The target was the mini-circle protein from Actinomycetes.

Target sequence: MVRARIALIGLVRHLADVERIWFRQVMAGQDAPPHFWSTADRDAGFHGAVADPEIVAQAWRLWRAEIAFAEQVVADAPELDVIGRGSQRGQISLRWVLVHMVEEYARHNGHADLLRERIDSAVGE

Starting minibinder sequence: MERFSLPELSRRFYALLVKNGLGEEDAREITRIAESLSPEAFNSVYESLQEFPFKEGFLRVFRRFLKALRR

All structures and effects on binding described here were computed by structure prediction, and none was measured in a laboratory.

## Mutant 1: R64I and F65V

For the R64I/F65V mutant, the predicted strength of binding fell. The replacements removed a positive charge and an aromatic ring from binder helix 4. Neither the starting design nor the mutant could be placed reliably on the target, so contacts offered no explanation. The starting design remained the parent sequence.

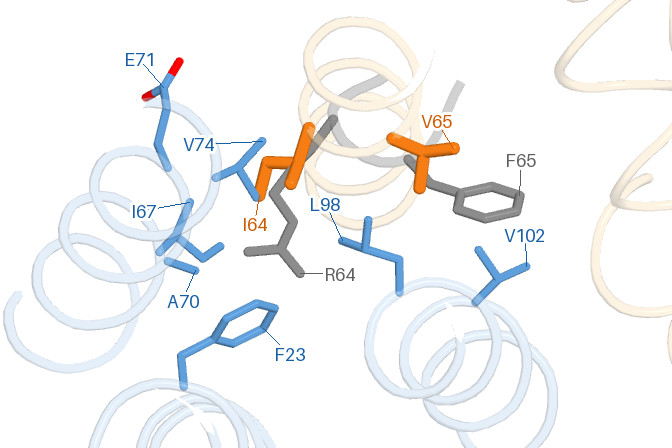
R64I and F65V near target I67, E71, V74 and L98, with old side chains in gray, new ones in orange and target residues in blue. Only one of the repeated predictions is pictured each time, with dashes for its possible hydrogen bonds; a bond that most other predictions lack is treated as absent in the text.

## Mutant 2: F54I

Carrying F54I, the binder was predicted to bind worse than the parent sequence. An aromatic loop residue became a smaller, branched one, but with neither complex well defined, no lost contact could be identified. F54 was retained.

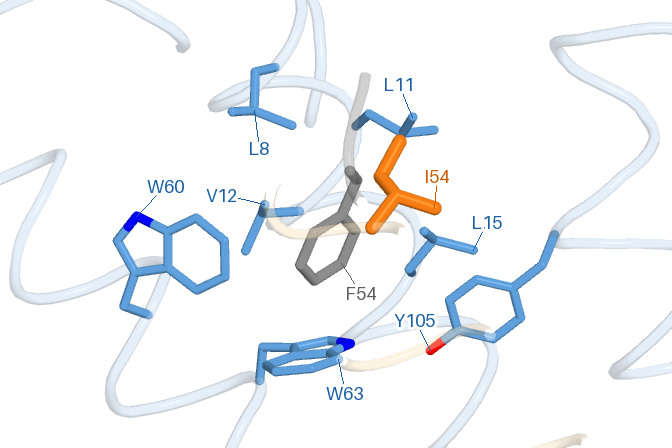
F54I with target L8, L11, V12, L15 and W63.

## Mutant 3: S44L

In a word, the prediction for S44L was better. The previously unplaced binder now adopted a defined position, with L44 in helix 3 resting against target A106 and R107. Leucine probably offered the alanine methyl group and the arginine's aliphatic stem a nonpolar surface that serine lacked. This mutant became the parent sequence.

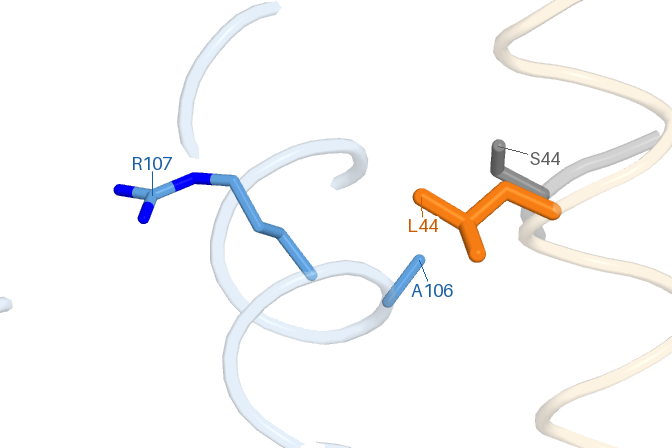
S44L beside target A106 and R107, with the old binder superimposed on the new pose.

## Mutant 4: R71Q

Toward the target, the R71Q mutant was a poorer predicted binder than the parent sequence. The binder's C-terminal R71 had lain against target A75 and hydrogen-bonded to its backbone. With the shorter, neutral glutamine, the binding mode became uncertain, suggesting that arginine helped to secure this end. R71 was kept.

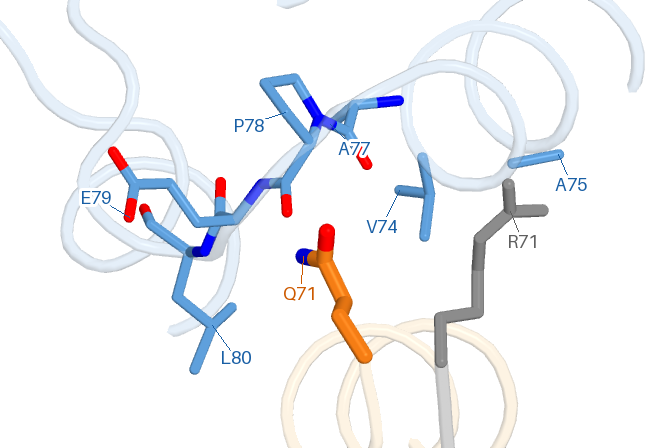
R71Q with target V74, A75, A77 and P78.

## Mutant 5: F54H

For the F54H mutant, computed binding weakened. Binder F54 had occupied a hydrophobic patch formed by target L8, V12, L15, W60 and W63, whereas the mutant had no dependable placement. The more polar imidazole presumably suited these surroundings poorly, and the replacement was dropped.

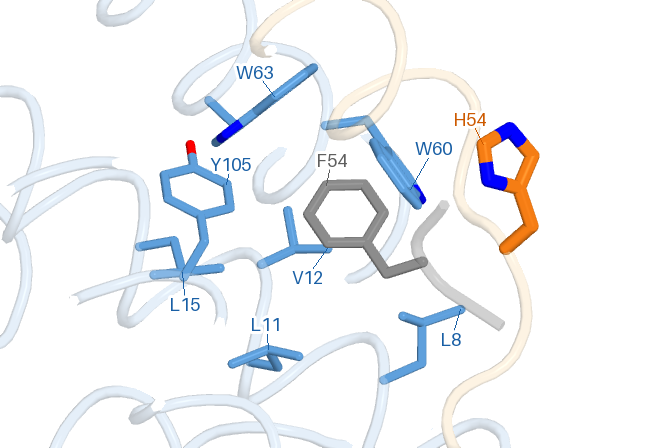
F54H among target L8, V12, L15, W60 and W63, with the mutant superimposed on the earlier design's pose.

## Mutant 6: F52Y

With F52Y, the binder was expected to bind less well than the parent sequence. Binder loop residue F52 had touched target L11 and N109, and adding a hydroxyl left the complex unresolved. The extra polar group may have been hard to accommodate there. F52 stayed.

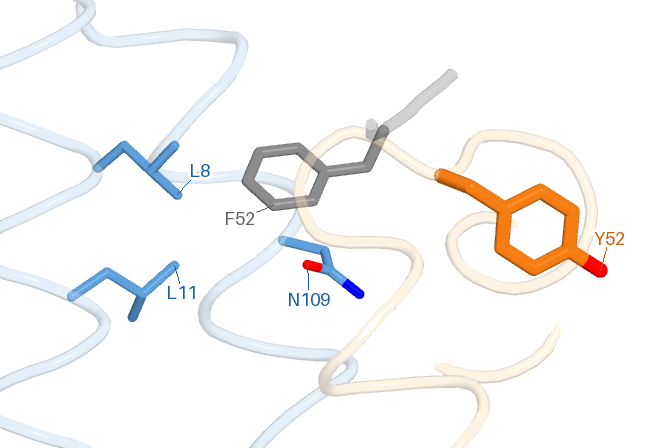
F52Y near target L8, L11 and N109.

## Mutant 7: S48L

The one-word prediction for S48L was worse. In binder helix 3, S48 had fitted against target A106 and N109, hydrogen-bonding to N109 and to the A106 backbone. Leucine is bulkier and has no hydroxyl, either of which could explain why the mutant lacked a settled position. Serine was retained.

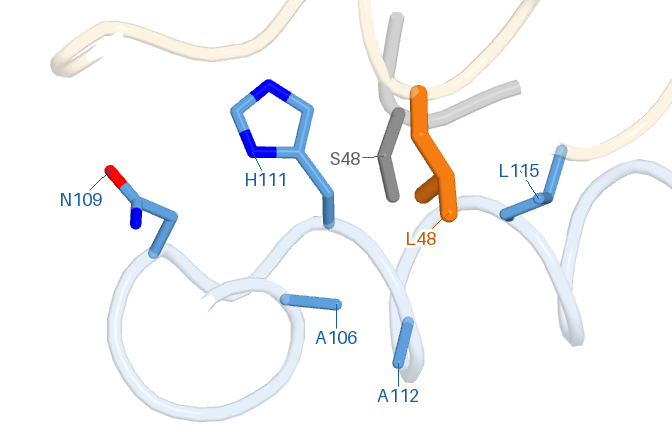
S48L with target A106, N109 and A112.

## Mutant 8: F58I

Against this target, the F58I mutant was modelled as a better binder than the parent sequence. In binder helix 4, F58 had contacted target Y105 and A106, while I58 reached only Y105. Elsewhere, binder F54 gained target L11, binder F65 gained target L80, and binder E56 formed a salt bridge with target R64. Binder S48 lost its hydrogen bond to the target A106 backbone, and binder F52 lost target L11. The smaller side chain may have let the interface settle differently. F58I was carried forward.

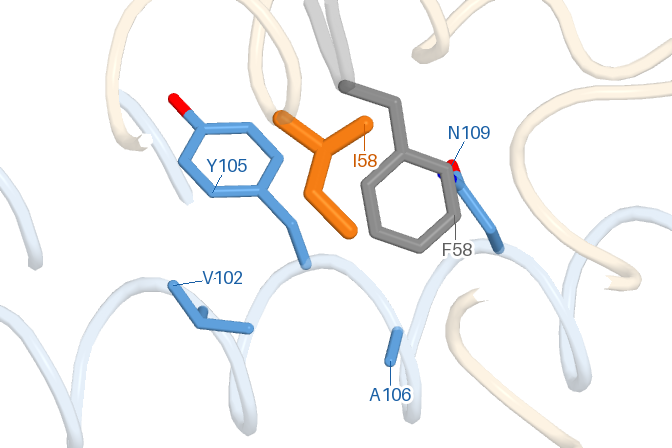
F58I beside target V102, Y105, A106 and N109.

## Mutant 9: R60E

For the R60E mutant, predicted binding strength dropped sharply. R60, in binder helix 4, had lain along target I67 and formed a salt bridge with target E71. The mutant could not be positioned with confidence, plausibly because charge reversal turned attraction into repulsion. It was discarded.

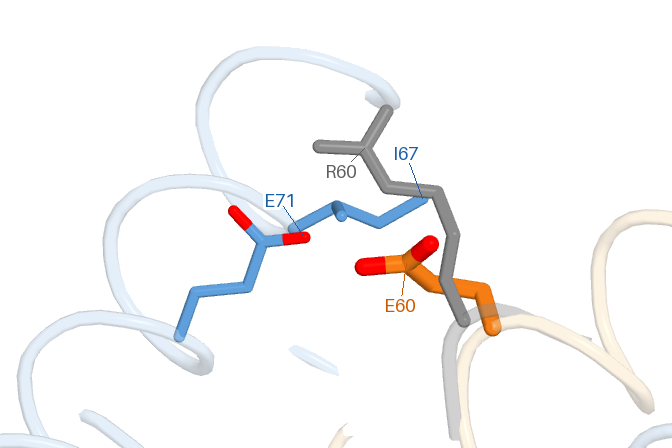
R60E with target I67 and E71.

## Mutant 10: F52M

Carrying F52M, the binder was predicted to bind about as well as the parent sequence. Binder F52 had by now touched only target N109, and methionine made no persistent contact. The ring thus seemed dispensable in this background, although tyrosine had been unfavorable earlier. The parent sequence was unchanged.

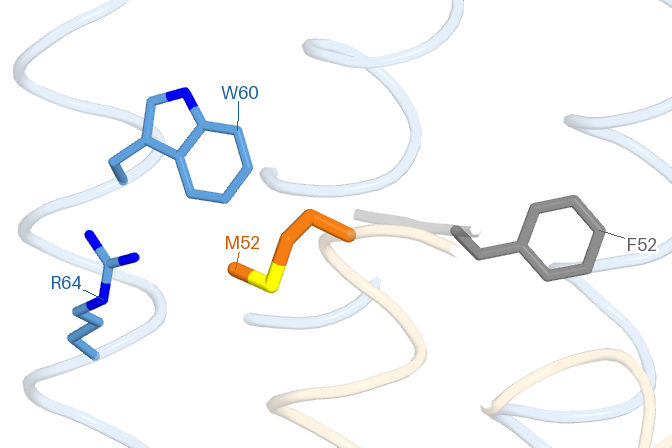
F52M with target W60 and R64, the old binder being superimposed on the new pose.

## Mutant 11: R60H

Put in a word, the computed result for R60H was worse. Histidine preserved the contact with target I67 but not the salt bridge to target E71. A milder loss than with glutamate was consistent with removing an attraction without adding a repulsion. Binder R60 was kept.

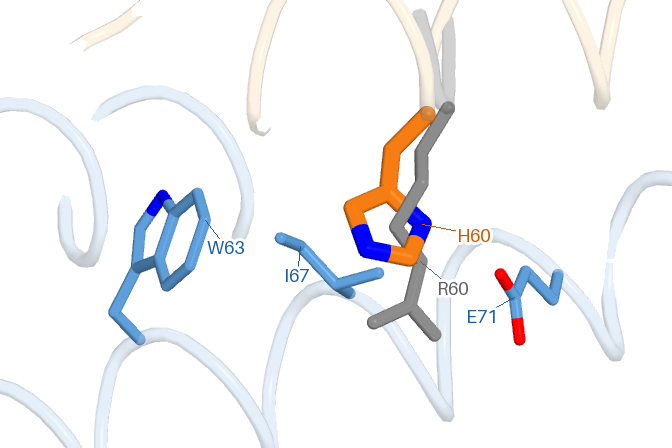
R60H near target W63, I67 and E71.

## Mutant 12: F54S

As a partner for the target, the F54S mutant was predicted to be far worse than the parent sequence. Binder F54 had nestled among target L8, L11, V12, L15, Y105 and N109, and with serine no reliable complex emerged. Together with the isoleucine and histidine results, this suggested a need for a large, nonpolar ring. F54 was retained.

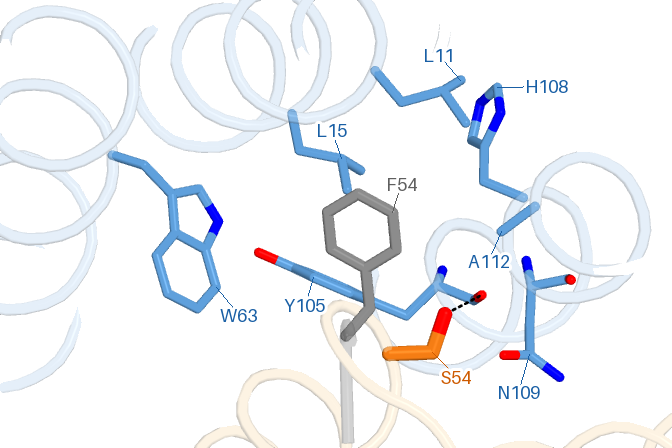
F54S among target L11, L15, Y105 and N109.

## Mutant 13: F65Y

For the F65Y mutant, modelled binding grew stronger. In binder helix 4, F65 had contacted target L80, L98 and V99. Tyrosine kept both leucines, gave up V99 and hydrogen-bonded to target R95. Binder V61 also gained target L98 and binder R71 gained target A77, while binder F54 lost target Y105. The new hydrogen bond, the shifted packing or both may have helped. This mutant became the parent sequence.

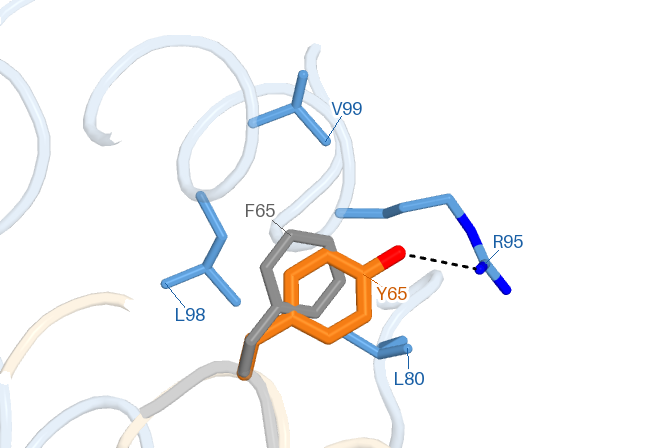
F65Y with target L80, R95, L98 and V99.

## Mutant 14: R63M

With R63M, the binder was expected to bind far worse than the parent sequence. R63, in binder helix 4, had made no lasting contact with the target, yet methionine left the binding mode undefined. The contacts did not explain the loss, and the replacement was rejected.

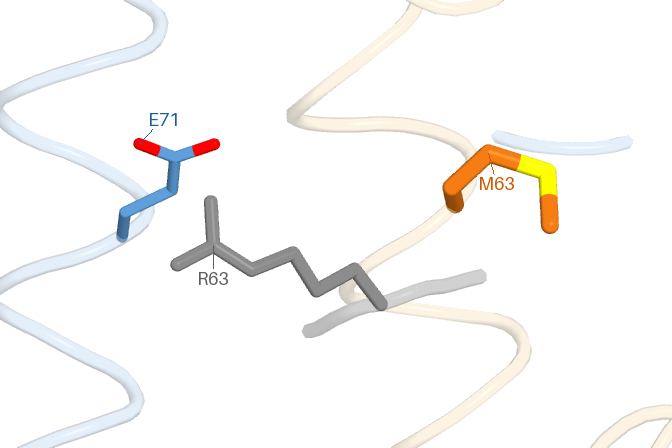
R63M near target E71, with the mutant superimposed on the earlier design's pose.

## Mutant 15: R63Y

In brief, the prediction for R63Y was much worse. Again a residue without a stable target partner was replaced, and again placement became unreliable. Both replacements removed a positive charge, so longer-range electrostatics or an effect on the binder's own helix were possible but unproven causes. Binder R63 stayed.

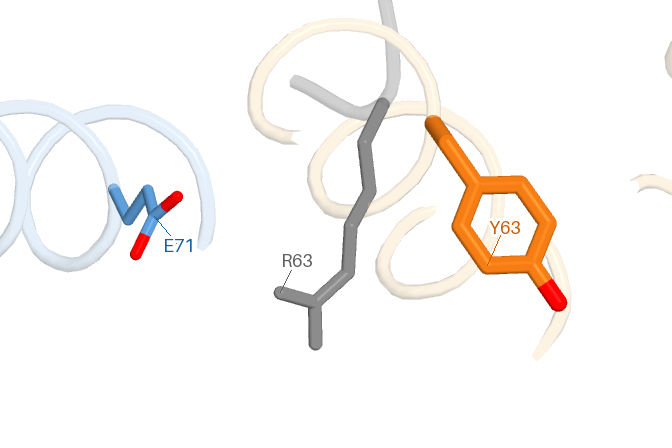
R63Y near target E71, with the mutant overlaid on the earlier design's pose.

## Mutant 16: E47L and E51Q

Toward the target, the E47L/E51Q mutant was a better predicted binder than the parent sequence. Binder positions 47, in helix 3, and 51, in the following loop, only grazed target N109 before and after, and binder Y65 lost its hydrogen bond to target R95. The contacts therefore did not account for the gain, although removing negative charge may have helped. Both replacements were carried forward, and neither could be credited alone.

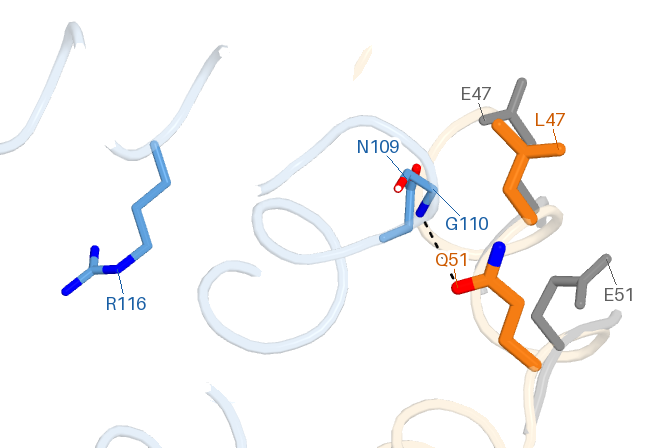
E47L and E51Q with target N109, G110 and R116.

## Mutant 17: A41L and K67E

For the A41L/K67E mutant, the computed strength of binding rose. In binder helix 3, A41 had scarcely reached target A106, whereas leucine lay against target E103. In helix 4, K67 had contacted target V74 and A75, and glutamate kept only V74. Binder R71 also lost its packing against target A77 and P78. The larger side chain at position 41 may have outweighed these losses, but the replacements were not tested separately. Both were kept.

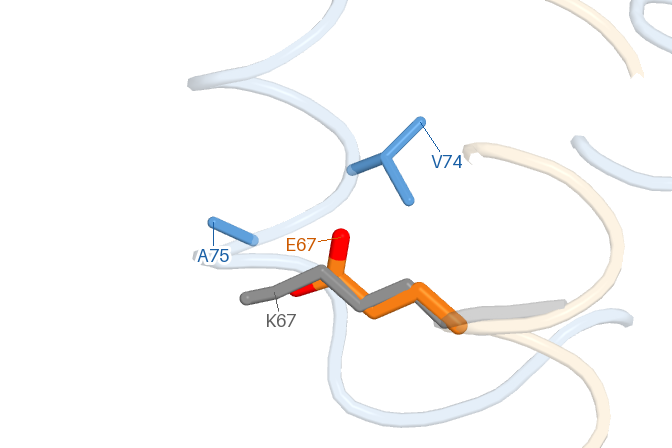
K67E beside target V74 and A75.

## The resulting design

Mutant 17 was the best design overall and was predicted to bind far better than the start, with a well-defined interface. It carried A41L, S44L, E47L, E51Q, F58I, F65Y and K67E.

Final sequence: MERFSLPELSRRFYALLVKNGLGEEDAREITRIAESLSPELFNLVYLSLQQFPFKEGILRVFRRYLEALRR

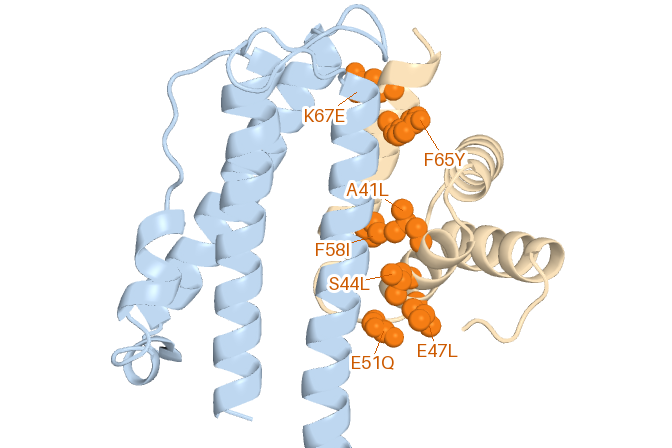
The whole final complex, with the target in pale blue, the binder in pale orange and side chains that differ from the start as orange spheres.

## What the predictions favored

The predictions favored a hydrophobic center, with phenylalanine at binder position 54 against target L8, L11, V12 and L15. Binder I58, V61 and F62 covered target M101, V102, Y105 and A106, and binder Y65, A68 and L69 gathered around target L80. Isoleucine at 58 and tyrosine at 65 were each preferred to phenylalanine. In binder helix 3, leucine suited position 44, against target A106 and R107, while a small, polar serine suited position 48, beside target N109.

Charged and polar residues bordered this center. Binder E56, R60 and R64 formed salt bridges with target R64, E71 and E19, respectively, and binder R71 hydrogen-bonded to the target backbone at V74, A75 and A77. Binder Q51 ultimately hydrogen-bonded to target D113, but like binder L41, L47 and E67, it was favored only as part of a pair.

The predictions argued most strongly against serine at binder position 54, charge reversal at 60, and methionine or tyrosine in place of R63, despite that arginine's lack of a steady contact. They also disfavored isoleucine or histidine at 54, leucine at 48, tyrosine at 52, histidine at 60, glutamine at 71 and the R64I/F65V pair.